The target was an ACAD9/ACADV-like C-terminal domain-containing protein from a Verrucomicrobiota bacterium.

Target sequence: MSKAWAAGKNRLGATVRVPDVPVQSEQLRPHARQLGRLIWRFNVAVNRALITYREPILDMQLVQERIANAAMDLFASTCVLSRLDSEIRFARRNGDAAAPDHSAADLFLRQSFRRVRGFLGALTDNDDKAVLAAAKSCLAKRTG

Starting minibinder sequence: SEKERRKRRFEILEEALDMLIEAGDNVPSDPEKLEREFEEFKASLKEFRELGEENAAEKAAEA

Folding the sequences together gives this model.
Amino acid sequence: MSKAWAAGKNRLGATVRVPDVPVQSEQLRPHARQLGRLIWRFNVAVNRALITYREPILDMQLVQERIANAAMDLFASTCVLSRLDSEIRFARRNGDAAAPDHSAADLFLRQSFRRVRGFLGALTDNDDKAVLAAAKSCLAKRTG
Amino acid sequence: SEKERRKRRFEILEEALDMLIEAGDNVPSDPEKLEREFEEFKASLKEFRELGEENAAEKAAEA
Repeated sequence: MSKAWAAGKNRLGATVRVPDVPVQSEQLRPHARQLGRLIWRFNVAVNRALITYREPILDMQLVQERIANAAMDLFASTCVLSRLDSEIRFARRNGDAAAPDHSAADLFLRQSFRRVRGFLGALTDNDDKAVLAAAKSCLAKRTG
Repeated sequence: SEKERRKRRFEILEEALDMLIEAGDNVPSDPEKLEREFEEFKASLKEFRELGEENAAEKAAEA
């Protein structure tokens, strides 16, 4: 679609800089920086996929699912980071010496960022054609 | 129609891109607000997937 193509070019021009994901808790700045870089890479990678595939991308369901999965993980990560920032600030305001255990949130973010990098890398570098051909061959053997 | 569903799927992805960028800027906001927006975001992506399943089913029926 030419409209989607034009929109992709506009976003490339508008989002050249790495977004600054603002957090108030200093200990969360490394996570915030990673998240900002991944949101930026998401925007660049999707626009590159639009340029590479053009209108046929509308029929490339595996590529579209990777875009959707990456977007899902990134949005969930913003929620986790926001909740974690709020909890740290609340504990500090109340003088809580026993800071909340953040290990589950840290693990989620680590795994989420890893999944996102995988999804974005596979938008153009993938085996989709071979996977679909193998699946078709497997089905033909079962009906034969 | 399949053409209308393909257009709608792409519109959902465009909206998702915009929502995601805005969500990144709003991380210091009330986390409950972001979590509510995430539920809307998930619902949009659910529609996206359902439209894709309908297109796949139509192509299979045409074969």

All structures and outcomes below were predicted by a model, and none was measured in an experiment.

In round 1, with the starting binder as the baseline, Gly24 to Thr and Phe38 to Val gave a design far less likely to bind, by the model. In helix 2, Phe38 had rested against target Met72, Phe75, Ala76 and Cys79, whereas valine reached only Phe75 and Cys79. Thr24, in helix 1, packed against target Ile39, which glycine had only grazed. Lost hydrophobic coverage or a poorly accommodated branched side chain at position 24 could have contributed, but the mutations were not separated.

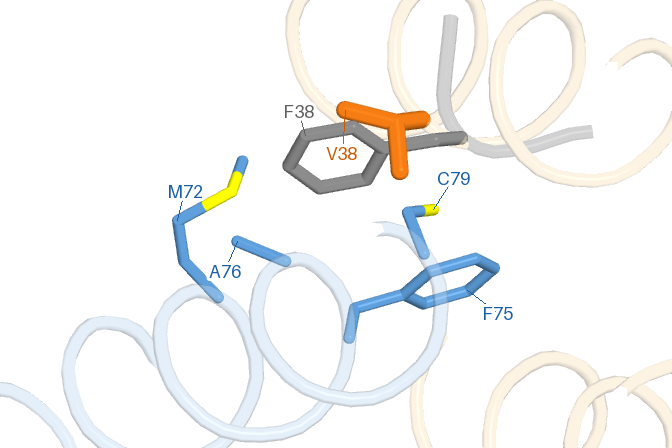
Binder Phe38 to Val, with the old side chain in gray, the new one in orange, and target Met72, Phe75, Ala76 and Cys79 in blue. Dashes in these pictures mark polar contacts in a single prediction; the discussion ignores those that don't recur across predictions.

Round 2 combined Lys42 to Phe with Phe48 to Thr, and the model rated binding much less likely. In the baseline, these helix 2 residues had lain against the target, Lys42 on Met72 and Phe48 on Gln64 and Ala68. The variant could not be placed reliably on the target, so there were no new contacts to explain the decline.

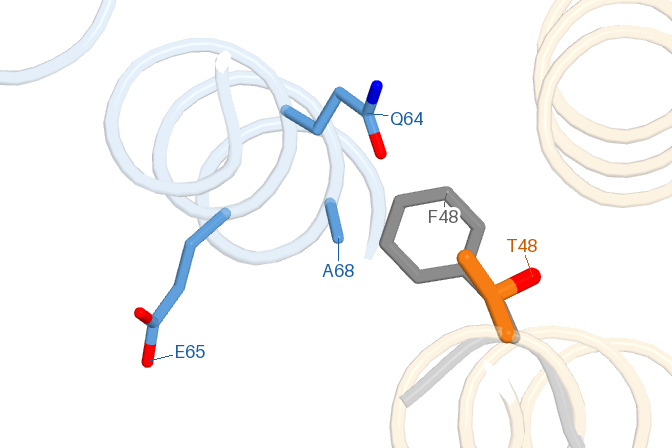
Binder Phe48 to Thr, with target Gln64, Glu65 and Ala68.

Val27 to Ile and Phe38 to Ala, in round 3, left the predicted likelihood of binding about the same. In the binder's loop, Val27 had contacted target Val21, Thr78, Leu81 and Ser82, while isoleucine met Val21 and Pro22. Ala38 retained only target Phe75. Since the ring at position 38 could be removed here, its loss alone seemed an insufficient explanation for round 1. The baseline was kept.

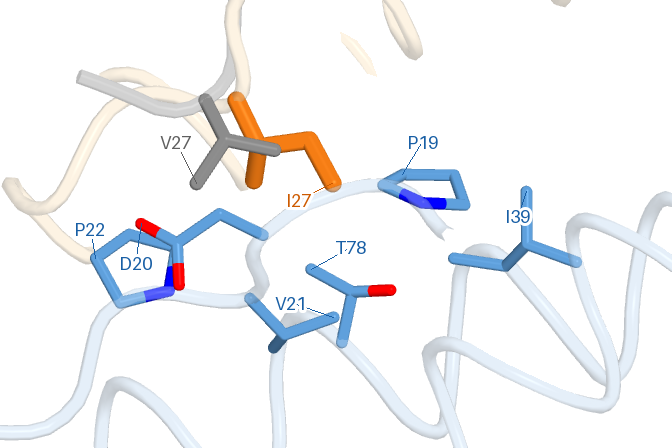
Binder Val27 to Ile near target Val21, Pro22 and Thr78, with the old binder superimposed on the new pose.

Round 4 introduced Pro31 to Gly and Leu45 to Val, which made the design less likely to bind in the model. Pro31, early in helix 2, had sat against target Ser82, Arg83 and Ser86, but glycine only brushed Ser82. Val45 kept target Met72 and no longer reached Ala68. Both mutations removed packing surface, and either may have been responsible.

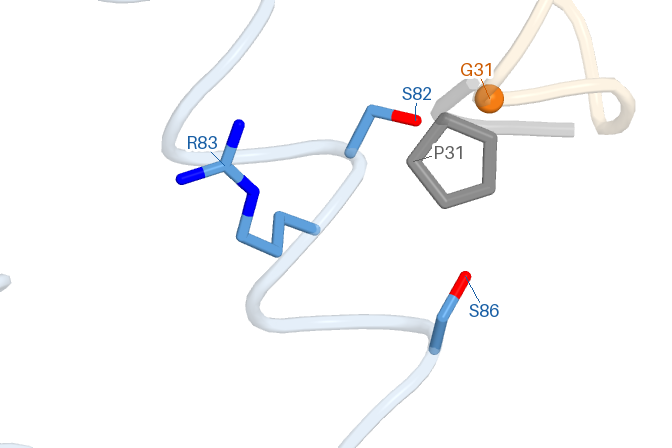
Binder Pro31 to Gly, beside target Ser82, Arg83 and Ser86.

With Phe10 to Leu and Glu14 to Lys in round 5, binding was predicted to be about as likely as before. Leu10, in helix 1, preserved the contact with target Leu58 but gave up Leu50. Glu14 had only skimmed target Ala4, Ala7 and Arg11, and lysine found no consistent partner, which may explain why the charge reversal was tolerated. Neither mutation was retained.

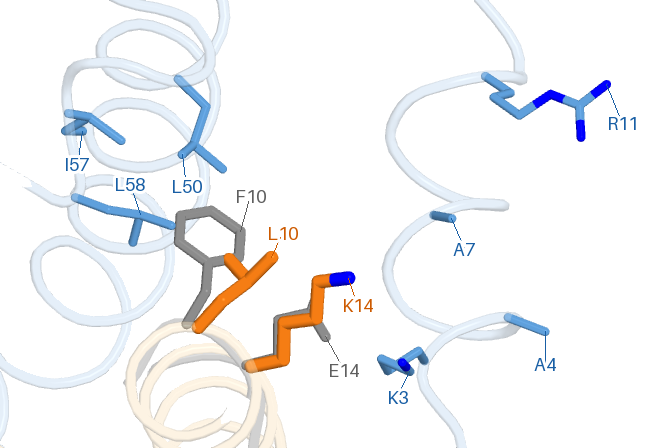
Binder Phe10 to Leu and Glu14 to Lys, with target Ala4, Ala7, Arg11, Leu50 and Leu58.

Round 6 paired Val27 to Leu with Glu37 to Ile, and the model saw little change in the likelihood of binding. Like isoleucine before it, Leu27 settled on target Val21 and Pro22 and lost the backbone hydrogen bond to Ser82. Ile37 packed against target Phe75, which glutamate had scarcely reached, while binder Met19 lost contact with that ring. These changes may have offset one another, and the baseline stood.

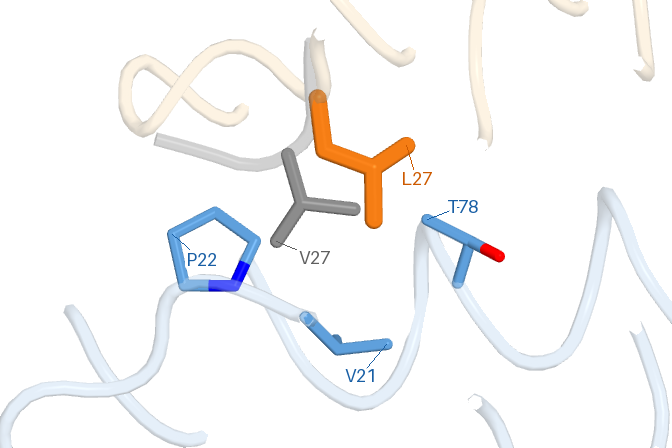
Binder Val27 to Leu near target Val21, Pro22 and Thr78, with the old binder overlaid on the new pose.

In round 7, Pro31 to Asp and Gly52 to Gln produced a variant that the model judged far less likely to bind. Pro31 had packed on target Ser82, Arg83 and Ser86, and Gly52 had made only a glancing contact with target Gln61. No dependable pose was obtained, leaving the cause open. Together with round 4, the result suggested a preference for proline at position 31, although neither round isolated it.

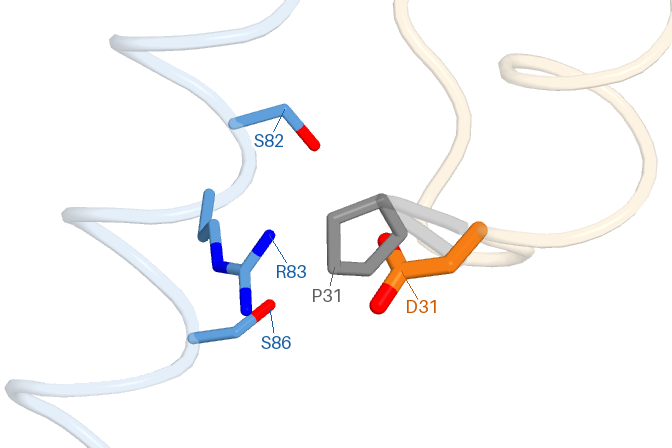
Binder Pro31 to Asp, with target Ser82, Arg83 and Ser86.

Round 8 introduced Pro28 to Gly and Glu32 to Asp, which made the design more likely to bind in the model. Loop residue 28 traded packing on target Pro22 for a backbone hydrogen bond to Gln24, possibly because glycine allows conformations that proline forbids. Asp32 formed a salt bridge with target Arg83, which the longer glutamate had hardly engaged, so the shorter side chain may have positioned its charge better. The contributions were not separable, and both mutations entered the baseline.

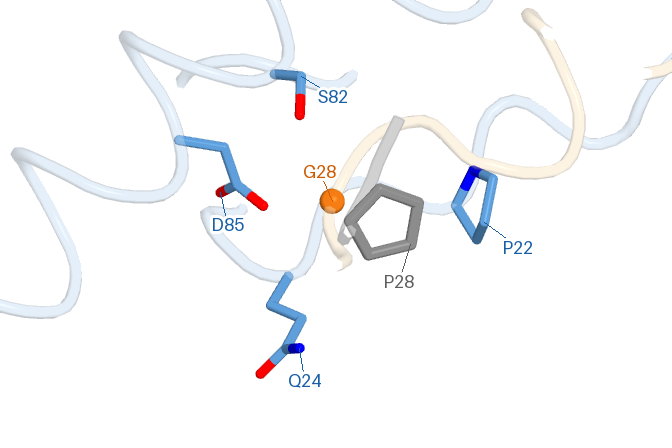
Binder Pro28 to Gly, among target Pro22, Gln24, Ser82 and Asp85.

After Leu20 to Phe and Phe41 to Trp in round 9, the predicted likelihood of binding fell sharply. Leu20, in helix 1, had occupied a hydrophobic patch formed by target Phe42, Ala71, Leu74 and Phe75. Phe20 kept these contacts and added target Ile39, while Trp41 touched target Ala71 and Phe75 as Phe41 had. However, the backbone hydrogen bond between binder Gly24 and target Val21 disappeared. The larger rings may have crowded their shared patch and shifted helix 1.

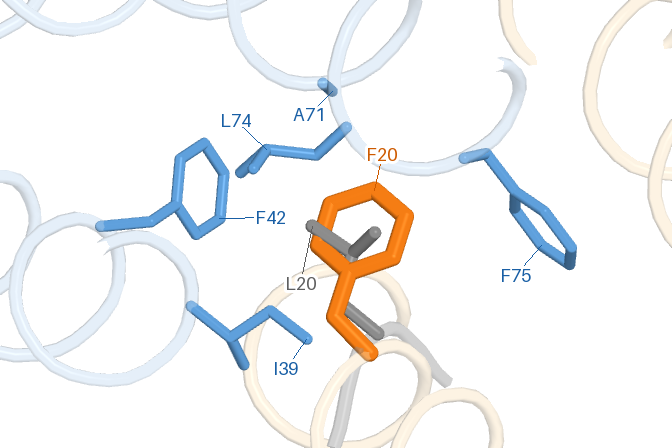
Binder Leu20 to Phe, with target Ile39, Phe42, Ala71, Leu74 and Phe75.

Round 10 combined Leu17 to Gln with Leu45 to Ile, and the model rated binding more likely. In helix 1, Leu17 had lain on a partly polar target surface comprising Arg11, Phe42, Asn43 and Val46. Glutamine kept most of that packing and added hydrogen bonds to target Arg11, Asn47 and the Asn43 backbone, consistent with an amide suiting this mixed site. Ile45 reached target Ala68 as well as Met72, so the gain could not be assigned to Gln17 alone. Both mutations were carried forward.

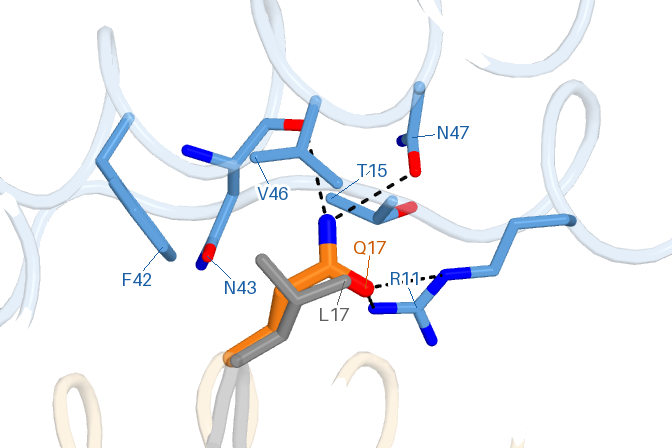
Binder Leu17 to Gln, with target Arg11, Phe42, Asn43, Val46 and Asn47.

Val27 to Trp and Glu35 to Asp, in round 11, made binding far less likely by the model. Trp27 retained valine's packing partners and extended to target Pro22 and Val23. Asp35, in helix 2, kept the salt bridge with target Arg83 but lost Cys79. Farther away, binder Arg6 and Arg9 lost hydrogen bonds to the target backbone at Glu55 and Leu58. The bulky indole may have displaced the binder, though the local contacts did not explain so large a decline.

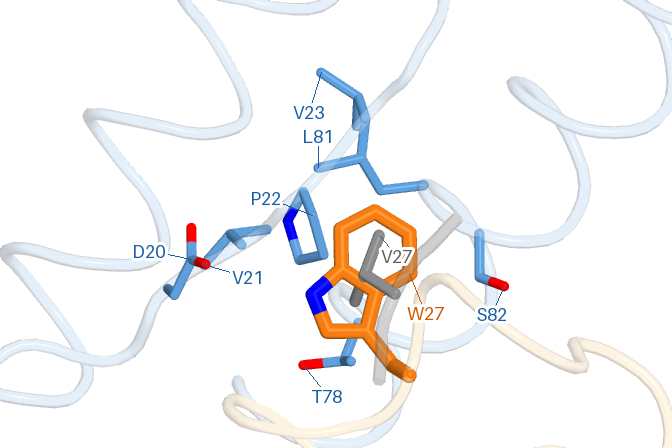
Binder Val27 to Trp, among target Val21, Pro22, Val23, Thr78, Leu81 and Ser82.

The round 12 variant, carrying Gly28 to Asp and Asn55 to Asp, was predicted to be about as likely to bind as the baseline. Asp28 leaned on target Pro22 in place of the backbone hydrogen bond to Gln24. Asp55, late in helix 2, lost the hydrogen bond to target Asp59, as might be expected between like charges. Neither bond appeared essential, and the baseline was unchanged.

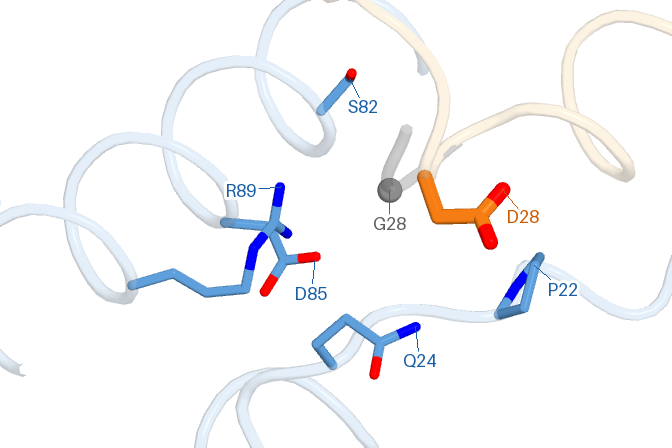
Binder Gly28 to Asp, with target Pro22, Gln24, Ser82, Asp85 and Arg89.

In round 13, Leu20 to Tyr and Gly28 to His lowered the modelled likelihood of binding. Tyr20 added target Ile39 to leucine's contacts, and His28 exchanged the bond to target Gln24 for packing on Pro22. Binder Arg6 and Arg9 again lost their hydrogen bonds to the target backbone. Because a similar exchange at position 28 had been tolerated in round 12, the aromatic ring at position 20 was the more plausible cause.

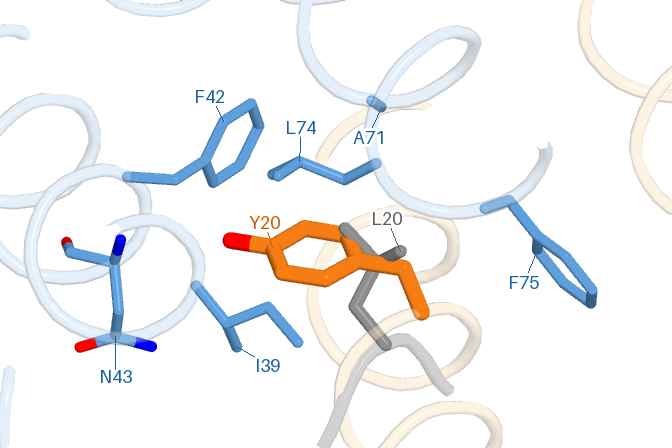
Binder Leu20 to Tyr, with target Ile39, Phe42, Asn43, Ala71, Leu74 and Phe75.

Round 14 brought Glu35 to Ile and Asn55 to Arg, with no appreciable change in how likely the model found binding. Ile35 stayed against target Cys79 but could not form the salt bridge with Arg83. Arg55 replaced a hydrogen bond to target Asp59 with a salt bridge. That gain may have balanced the loss, or binder Asp32 may have sufficed as a partner for target Arg83. The mutations were not adopted.

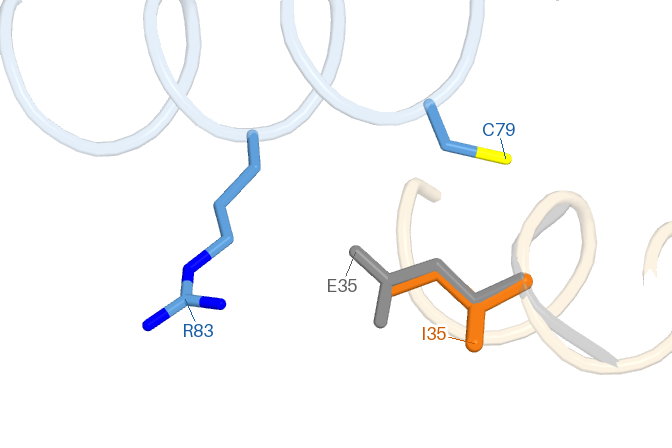
Binder Glu35 to Ile, beside target Cys79 and Arg83.

With Leu20 to Phe and Phe48 to Trp in round 15, the design became much less likely to bind, according to the model. Phe20 again added target Ile39, and Trp48 touched target Ala68 as well as Gln64. Meanwhile, binder Gln17 lost its hydrogen bond to target Arg11, and binder Ala23 left target Thr78. As in round 9, the added bulk appeared to gain local contacts at the expense of the fit along helix 1.

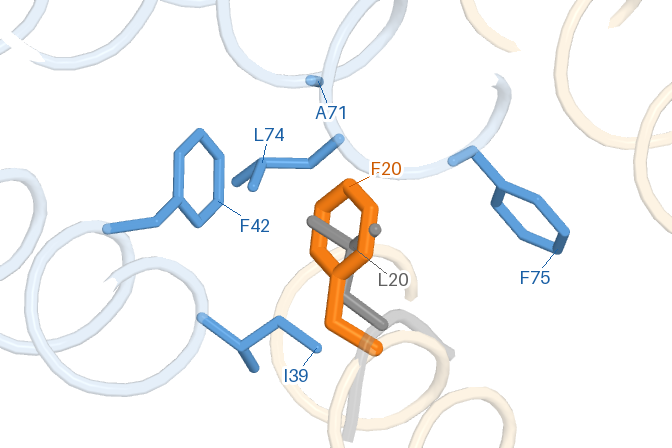
Binder Leu20 to Phe, among target Ile39, Phe42, Ala71, Leu74 and Phe75.

Gln17 to Ser and Asp32 to Glu followed in round 16, and binding was predicted to be less likely. The short serine formed a hydrogen bond to target Asn43 but lost glutamine's bonds to Arg11 and Asn47, along with its packing. Glu32 only grazed target Arg83, where aspartate had made a salt bridge. Each mutation removed interactions gained in round 8 or 10, so either could have accounted for the result.

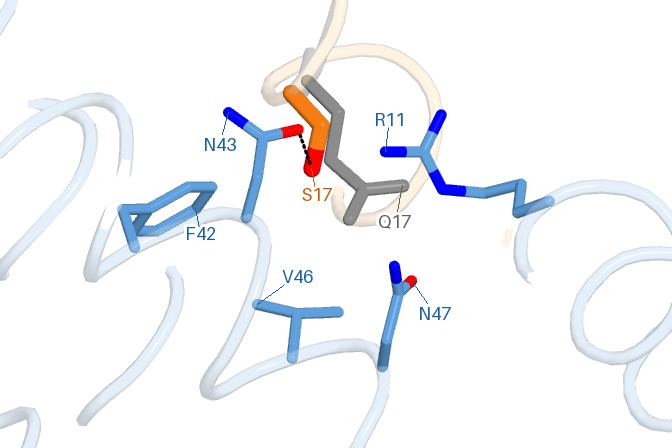
Binder Gln17 to Ser, with target Arg11, Phe42, Asn43, Val46 and Asn47.

Round 17 paired Leu20 to Phe with Asp25 to Tyr, giving a design that the model considered less likely to bind. Phe20 once more added target Ile39, while binder Arg6 and Arg9 lost their bonds to the target backbone. Asp25, late in helix 1, had formed a salt bridge with target Arg17 and a hydrogen bond to the backbone of target Asp20, despite that residue's like charge. Tyrosine replaced these with packing on target Pro19. Crowding at position 20, the lost polar contacts or both may have mattered.

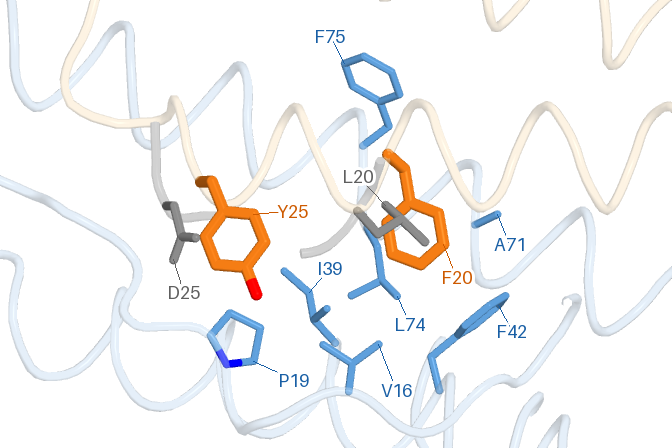
Binder Leu20 to Phe and Asp25 to Tyr, with target Pro19, Ile39, Phe42, Ala71, Leu74 and Phe75.

The best design overall was the baseline established in round 10, which carried Leu17 to Gln, Pro28 to Gly, Glu32 to Asp and Leu45 to Ile. By the model, it was far more likely to bind than the starting binder, and its interface was predicted with confidence.

Final sequence: SEKERRKRRFEILEEAQDMLIEAGDNVGSDPDKLEREFEEFKASIKEFRELGEENAAEKAAEA

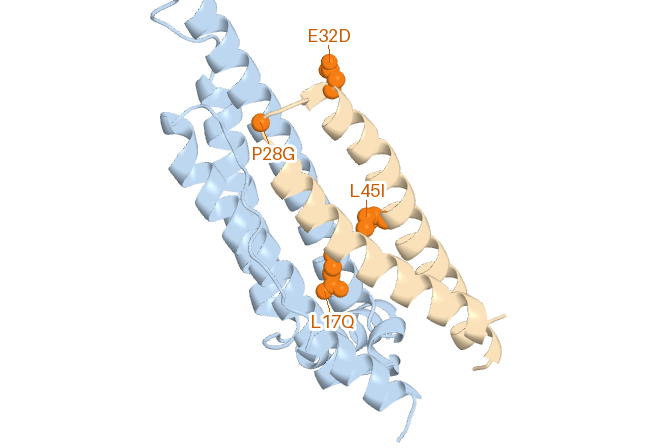
The whole final complex, with the target in pale blue, the binder in pale orange and the side chains that differ from the start as orange spheres.

Taken together, the predictions favored a hydrophobic center that fitted without excess bulk. Binder Leu20, Leu34, Phe38, Phe41 and Ile45 covered the target helix from Ala68 to Cys79, with Val27 and Pro31 continuing toward Ser86. Leucine was preferred at position 20, where every variant with an aromatic residue fared worse, albeit always alongside another mutation. Position 27 accepted valine, isoleucine or leucine, and position 38 tolerated alanine in one pairing.

Around that center, the predictions favored polar side chains of suitable reach: glutamine at binder position 17 for target Arg11, Asn43 and Asn47, and aspartate at positions 25 and 32 for target Arg17 and Arg83, respectively. Binder Arg6, Arg9 and Phe10 engaged the target from Glu55 to Leu58, while binder positions 14, 28 and 55 allowed some variation. The changes to avoid, each inferred from paired mutations, were aromatic residues at position 20, tryptophan at 27, 41 or 48, replacement of Pro31, and shortening of residue 17 to serine or residue 45 to valine, along with the combinations of Thr24 with Val38 and Phe42 with Thr48.